Interviewer: The target is a cysteine rich repeat domain protein from Cyanophyceae: MKILAKAIRWTSLISFPVFLLTIPNHAALAGDIGSCAESLIVDGVSKSAAAIACADALQPNDLSSCVADIKESTNIKGEDALQACYRVRRPDELANCVIDLSSGLAAEKSTMALDNCRRSLLPDRYAECTLDLTETAQIPPEEAMKSCIAAEFYPSKQDPETK

The starting binder is: GKSPEEEKKIKKDLKKLFEFAEKKFDDKEELDNFKHFARGATKYAVRRGVTSDELLSEPYYQERVEKLLGDKPEVKEYFIKYLEKHLN

The two are predicted to dock like this:
């Protein structure tokens, strides 16, 4: 009873919706660029690189989420994930692509997934192509990655709308 | 996808699995490789809607499980039960 009343009562304070003041929602209140930089630093990016990347990002929280997702699900270093996530049009699709293609590979091959997902114009579609070849045709994942990225560099040559 | 509540349950159960696995691994690098694999395989399977049987029937997931857990049957059993619980 006293503890609950104390939380409400902090009081004398009354504040007002006191709980709003006393629950620091630091990430939401720090602004998107600050939250981005803090997340990148936790992921092992230098303070200066994090500040520059987040200040330049169109969607800072999308950038930092891309790096965090890759860092926790692969052996890729935060700095390498940052370089891949930086200036991509769909950082969430990039991260999903890298995670999906690297999850069954040896750790030393995660760089191949990062490079190919980064080069793809449509990372979700590229990952789907690679996974479907692996699941349906039982093509080894590394060979599937090479085939699907080669197919992207040869878009429909007969499609006049792609000039 | 999973609801936010289901995702919290997955993360909680992964943490329990990793606490158990920590007792069975001698090498921190091998443990970290297993953790990254388990998180990545879970994210893949949830996003694609595959069952535990479908996931573990894929050749390179089978090979990875044997490489990481082949000599750790209690962790392998725990990981499979974890997948069955959350993937259906």
């Amino acid at each position: 009873m006293k503890i609950l009343a104390k939380a409400i009562r902090w009081t004398s304070l009354i504040s007002f919706p006191v709980f709003l003041l006393t629950i620091p929602n630091h990430a939401a209140l720090a602004g998107d660029i600050g939250s981005c930089a803090e997340s990148l630093i936790v992921d092992g990016v230098s303070k200066s690189a994090a500040a520059i990347a987040c200040a330049d990002a169109l969607q800072p929280n999308d950038l930092s989420s891309c790096v965090a997702d890759i860092k926790e699900s692969t052996n890729i270093k935060g700095e390498d994930a940052l370089q891949a996530c930086y200036r991509v049009r769909r950082p969430d699709e990039l991260a999903n692509c890298v995670i999906d293609l690297s999850s069954g590979l040896a750790a030393e091959k995660s760089t191949m997934a990062l490079d190919n997902c980064r080069r793809s114009l449509l990372p979700d579609r590229y990952a789907e192509c690679t996974l479907d070849l692996t699941e349906t045709a039982q093509i080894p994942p590394e060979e599937a990655m090479k085939s699907c990225i080669a197919a992207e560099f040869y878009p429909s040559k007969q499609d006049p709308e792609t000039k | 996808g999973k609801s936010p509540e289901e995702e919290k349950k997955i993360k909680k159960d992964l943490k329990k699995l990793f606490e158990f696995a920590e007792k069975k691994f001698d090498d921190k690098e091998e443990l970290d490789n297993f953790k990254h694999f388990a998180r990545g395989a879970t994210k893949y399977a949830v996003r694609r809607g595959v069952t535990s049987d479908e996931l573990l029937s894929e050749p390179y997931y089978q090979e990875r499980v044997e490489k990481l857990l082949g000599d750790k049957p209690e962790v392998k059993e725990y990981f499979i039960k974890y997948l069955e619980k959350h993937l259906n």

Designer: Every structure and outcome here reflects a computed view of the interface, not a laboratory measurement.

Interviewer: The first step is R47P. The binder's Arg47, in helix 2, hydrogen-bonds to the target's Asn96 and forms a salt bridge with Asp100. What does the mutation do to predicted affinity?

Designer: Reduces it sharply, in the prediction. No reliable bound arrangement emerges. Proline cannot supply those interactions and probably distorts the helix too.

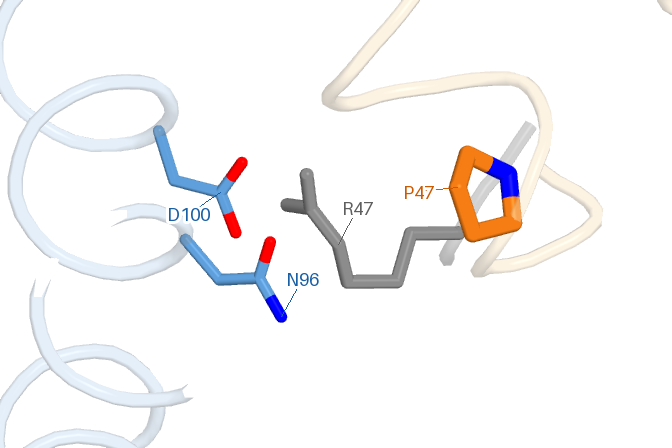
R47P on the earlier pose, with the old side chain gray, the new one orange, and target residues Asn96 and Asp100 blue. These views use one predicted model apiece and draw its polar contacts as dashes; the text counts only contacts that most of the models share.

Interviewer: The binder's Tyr60, in helix 4, rests against the target's Gly104. What's the expected effect of Y60V on binding?

Designer: Positive, as modelled, so it becomes the running best. Valine touches the target's Ala106. Binder residues Gly40 and Tyr44 gain contacts with target Ser103, while the binder's Asn33 and His36 let go of target Asn75. The smaller side chain may allow the binder to settle differently.

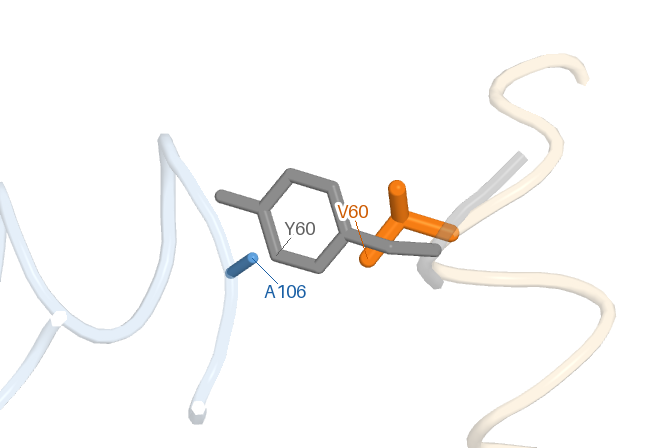
Y60V beside target Ala106, with the old binder laid onto the new pose.

Interviewer: Also in binder helix 4, Arg64 now hydrogen-bonds to the target backbone at Ser102 and Ser103 and touches Ala106 and Ala107. Would R64L be expected to bind less well than the running best?

Designer: Yes, far weaker binding is predicted, with no dependable placement. Leucine's side chain cannot donate hydrogen bonds, so a grip on the target backbone is probably lost.

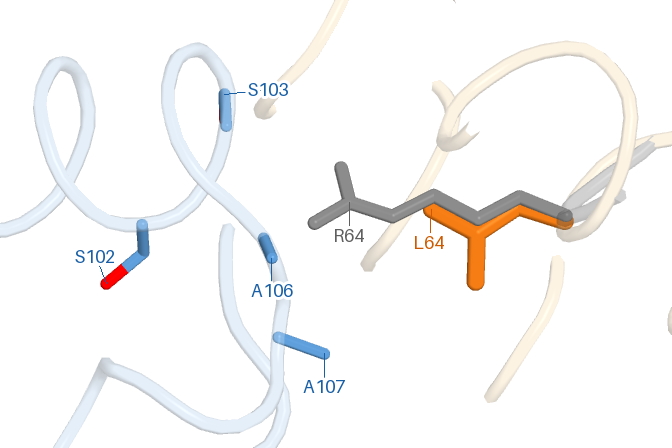
R64L on the earlier pose, with target Ser102, Ser103, Ala106 and Ala107.

Interviewer: R47E replaces the binder arginine that holds the target's Asn96 and Asp100. Would that swap improve our hit?

Designer: No, a large predicted setback, and the complex becomes uncertain. Glutamate would put a negative charge beside Asp100, likely turning attraction into repulsion.

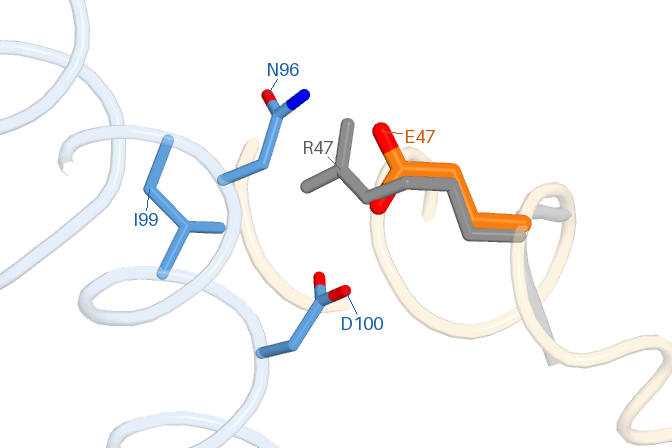
R47E on the earlier pose, with target Asn96, Ile99 and Asp100.

Interviewer: His36, in binder helix 2, touches the target's Glu72 and Thr74 and hydrogen-bonds to the Thr74 backbone. What does H36S do to computed affinity?

Designer: Leaves predicted affinity about the same, so histidine stays. Serine bonds to the Glu72 backbone instead and lies against target Ser73 and Thr74. One backbone bond may compensate for the other.

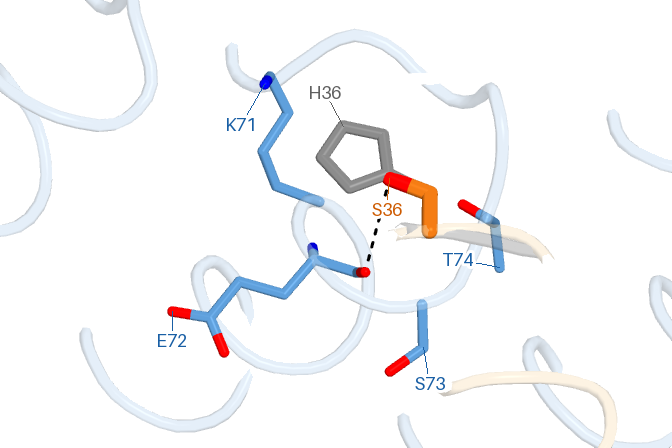
H36S with target Lys71, Glu72, Ser73 and Thr74.

Interviewer: R47F puts an aromatic ring where the binder's arginine meets target Asn96 and Asp100. What's the effect, briefly?

Designer: Strongly negative in the prediction, with no trustworthy fit to the target. Phenylalanine offers bulk without charge or side-chain hydrogen bonds. Taken with proline and glutamate, it suggests that arginine's positive, hydrogen-donating tip is what matters.

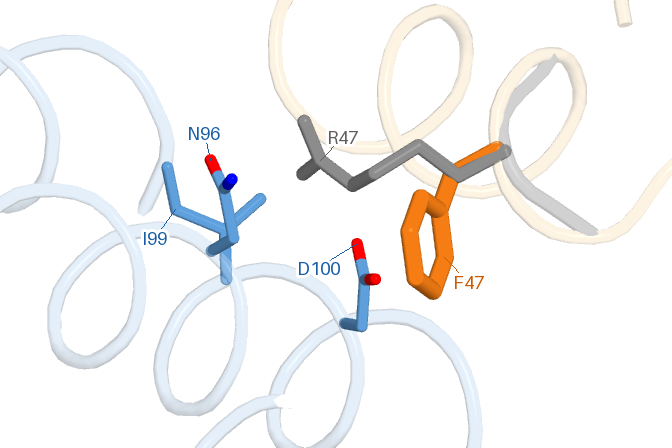
R47F on the earlier pose, with target Asn96, Ile99 and Asp100.

Interviewer: Arg39, in binder helix 2, lies against the target's Glu72 and Ser73 and bonds to the Glu72 backbone. Is weaker binding predicted for R39W?

Designer: No, comparable binding is expected, and the running best stands. Tryptophan touches both residues without the hydrogen bond, while the binder's His36 gains one to the target's Lys71 backbone. Arginine's bond seems dispensable here.

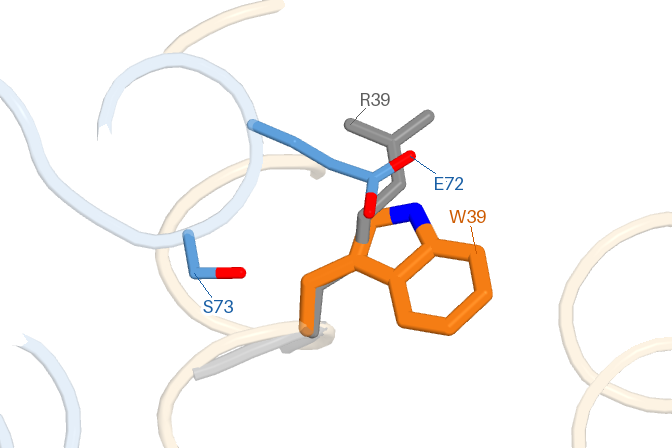
R39W with target Glu72 and Ser73.

Interviewer: R39T puts threonine in place of that same arginine against Glu72 and Ser73. Would it improve on the running best?

Designer: Yes, a predicted improvement, carried forward with Y60V. Threonine keeps both packing contacts, and binder His36 again reaches the target's Lys71 backbone. Tryptophan does all that too, so the contacts don't explain the gain.

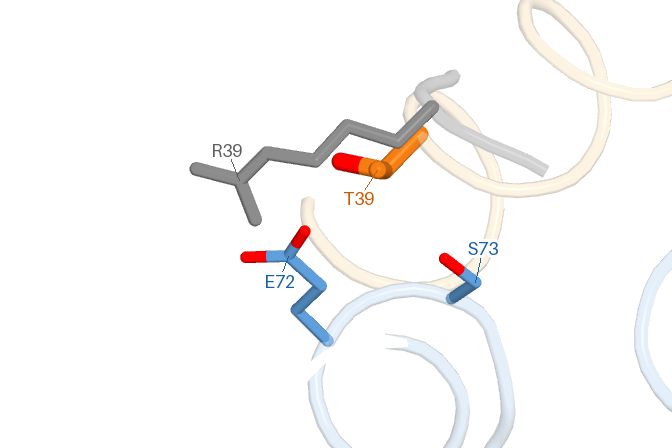
R39T with target Glu72 and Ser73.

Interviewer: Next door, the binder's Gly40 makes a backbone hydrogen bond to the target's Ser103. What does G40A do to predicted affinity?

Designer: Reduces it greatly, as computed. Alanine touches target Ser73 and Ser103. The binder's Asn33 and His36 regain target Asn75, but its Lys43 loses a bond to Ser73, Tyr44 leaves Ser103, and His36 releases target Lys71. Alanine usually suits a helix, yet here even a methyl group may crowd the interface.

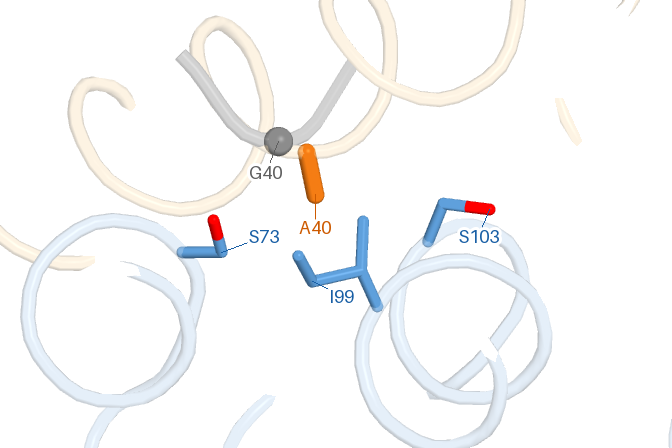
G40A with target Ser73, Ile99 and Ser103.

Interviewer: Tyr61, in binder helix 4, leans on the target's Ser103 and hydrogen-bonds to its backbone. What's the effect of Y61Q?

Designer: Positive, by prediction, and it joins the running best. Glutamine keeps the backbone bond, and binder Arg64 now nestles against Ser103. That comes despite binder Val60 leaving target Ala106 and binder Glu58 approaching the like-charged target Glu135. Perhaps removing the ring makes room for Arg64.

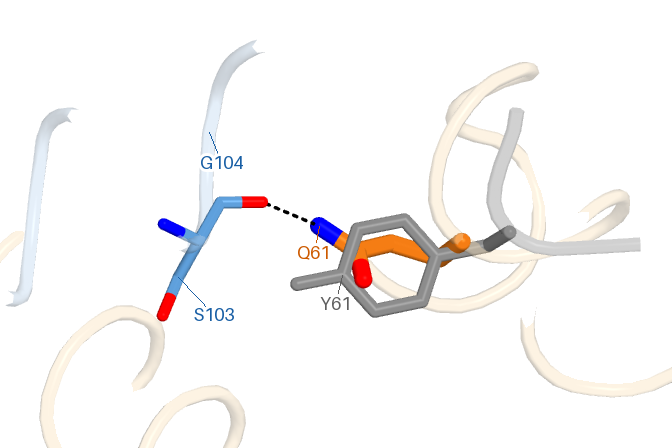
Y61Q with target Ser103 and Gly104.

Interviewer: Arg48, in binder helix 2, lies on the target's Leu131 and forms salt bridges with Asp132 and Glu135. Would weaker binding be expected with R48L?

Designer: Yes, much weaker binding is predicted. Leucine only grazes Leu131, and both salt bridges disappear. A short, greasy side chain seems a poor partner for this acidic patch.

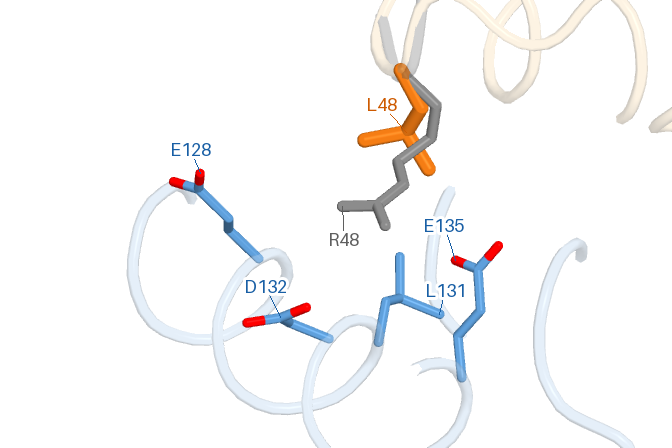
R48L with target Glu128, Leu131, Asp132 and Glu135.

Interviewer: R48Y offers tyrosine to that arginine's partners, Leu131, Asp132 and Glu135. Would switching to it improve our hit?

Designer: No, a major setback is predicted, without a convincing bound structure. Tyrosine can pack and hydrogen-bond, but like leucine it is neutral, which points to the missing positive charge.

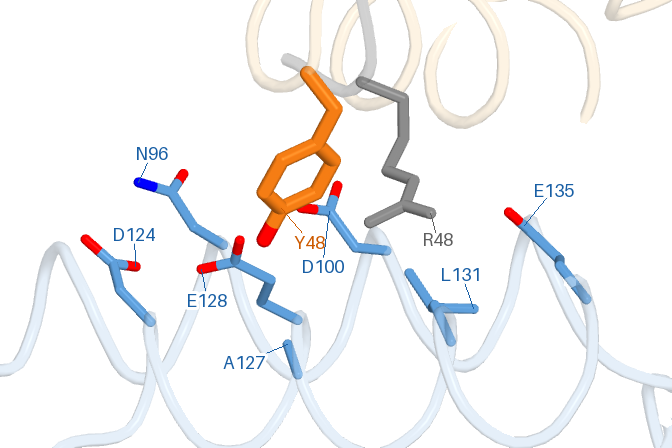
R48Y on the earlier pose, with target residues including Glu128, Leu131 and Glu135.

Interviewer: Back at the binder's Gly40, whose backbone bonds to target Ser103, what does G40N do to modelled affinity?

Designer: Lowers predicted affinity steeply, leaving the binder's placement unresolved. Since both alanine and the polar asparagine fare badly, lack of space is the likeliest cause. Glycine stays.

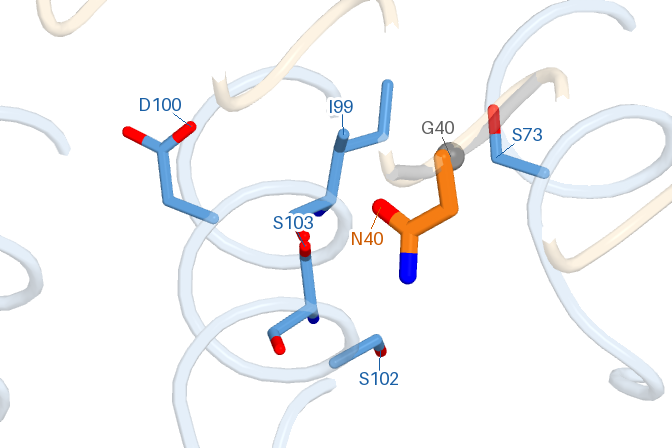
G40N with target Ser73, Ile99, Asp100, Ser102 and Ser103.

Interviewer: The binder's His36 now hydrogen-bonds to target Asn75 and the backbones of Lys71 and Thr74, and touches Glu72 and Thr74. What's the effect of H36K?

Designer: Neutral, as modelled, so it isn't adopted. Lysine keeps the packing, loses the hydrogen bonds and sits near the positive Lys71. With serine also tolerated, histidine's particular bonds probably contribute little.

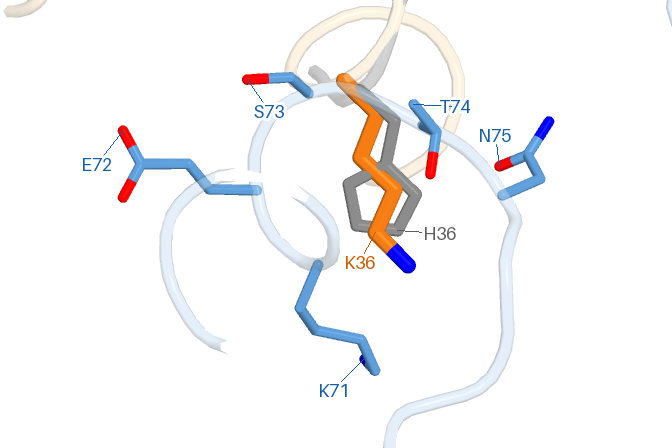
H36K with target Lys71 through Asn75.

Interviewer: The binder's Thr39 rests against target Glu72 and Ser73. Would T39N be expected to bind less well than the running best?

Designer: No, similar binding is expected, and threonine remains. Asparagine bonds to the Glu72 backbone and touches Ser73. Compact polar residues may fit this spot better than bulky arginine or tryptophan.

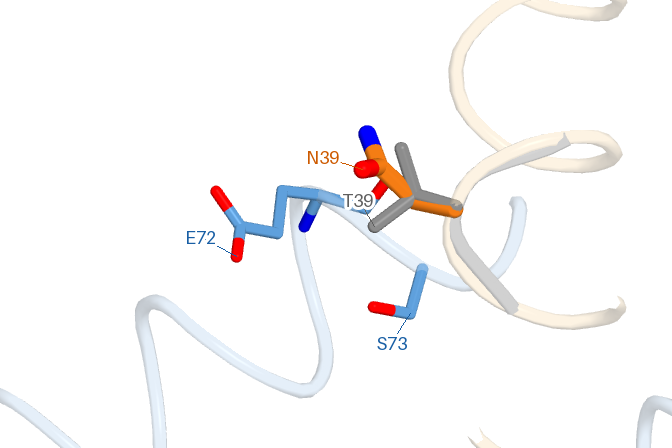
T39N with target Glu72 and Ser73.

Interviewer: Which design comes out best overall?

Designer: R39T/Y60V/Y61Q, which has a confidently modelled interface and is predicted to bind far better than the start: GKSPEEEKKIKKDLKKLFEFAEKKFDDKEELDNFKHFATGATKYAVRRGVTSDELLSEPVQQERVEKLLGDKPEVKEYFIKYLEKHLN

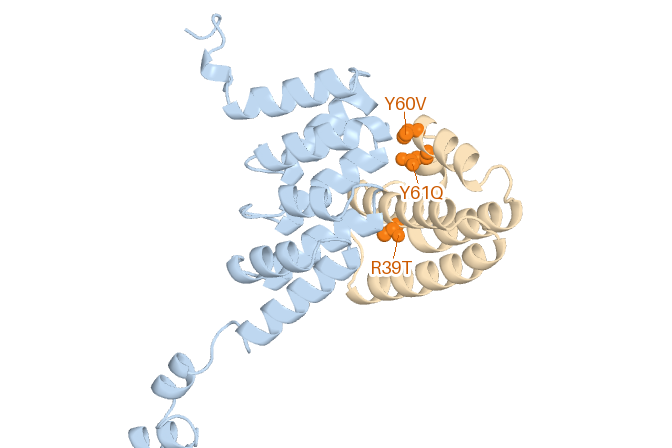
The whole final complex, target pale blue and binder pale orange, with the R39T/Y60V/Y61Q side chains as orange spheres.

Interviewer: So what does this target want from a binder?

Designer: The predictions favor three binder arginines: Arg47 for the target's Asn96 and Asp100, Arg48 for its Asp132 and Glu135, and Arg64 for its backbone around Ser102 and Ser103. They also favor glycine at binder position 40, where space appears tight. The binder's Lys43 pairs with target Asp69, and its Tyr44 lies across target Asp100, Ser103, Gly104 and Leu131, though no mutation tests either.

Around that core, the predictions favor trimming bulk on the binder: threonine or asparagine at 39, valine at 60, and glutamine at 61, which preserves the bond to the target backbone. Position 36 accepts histidine, serine or lysine. The predictions argue against adding a side chain at 40 or giving up any of the three arginines for a neutral or acidic residue.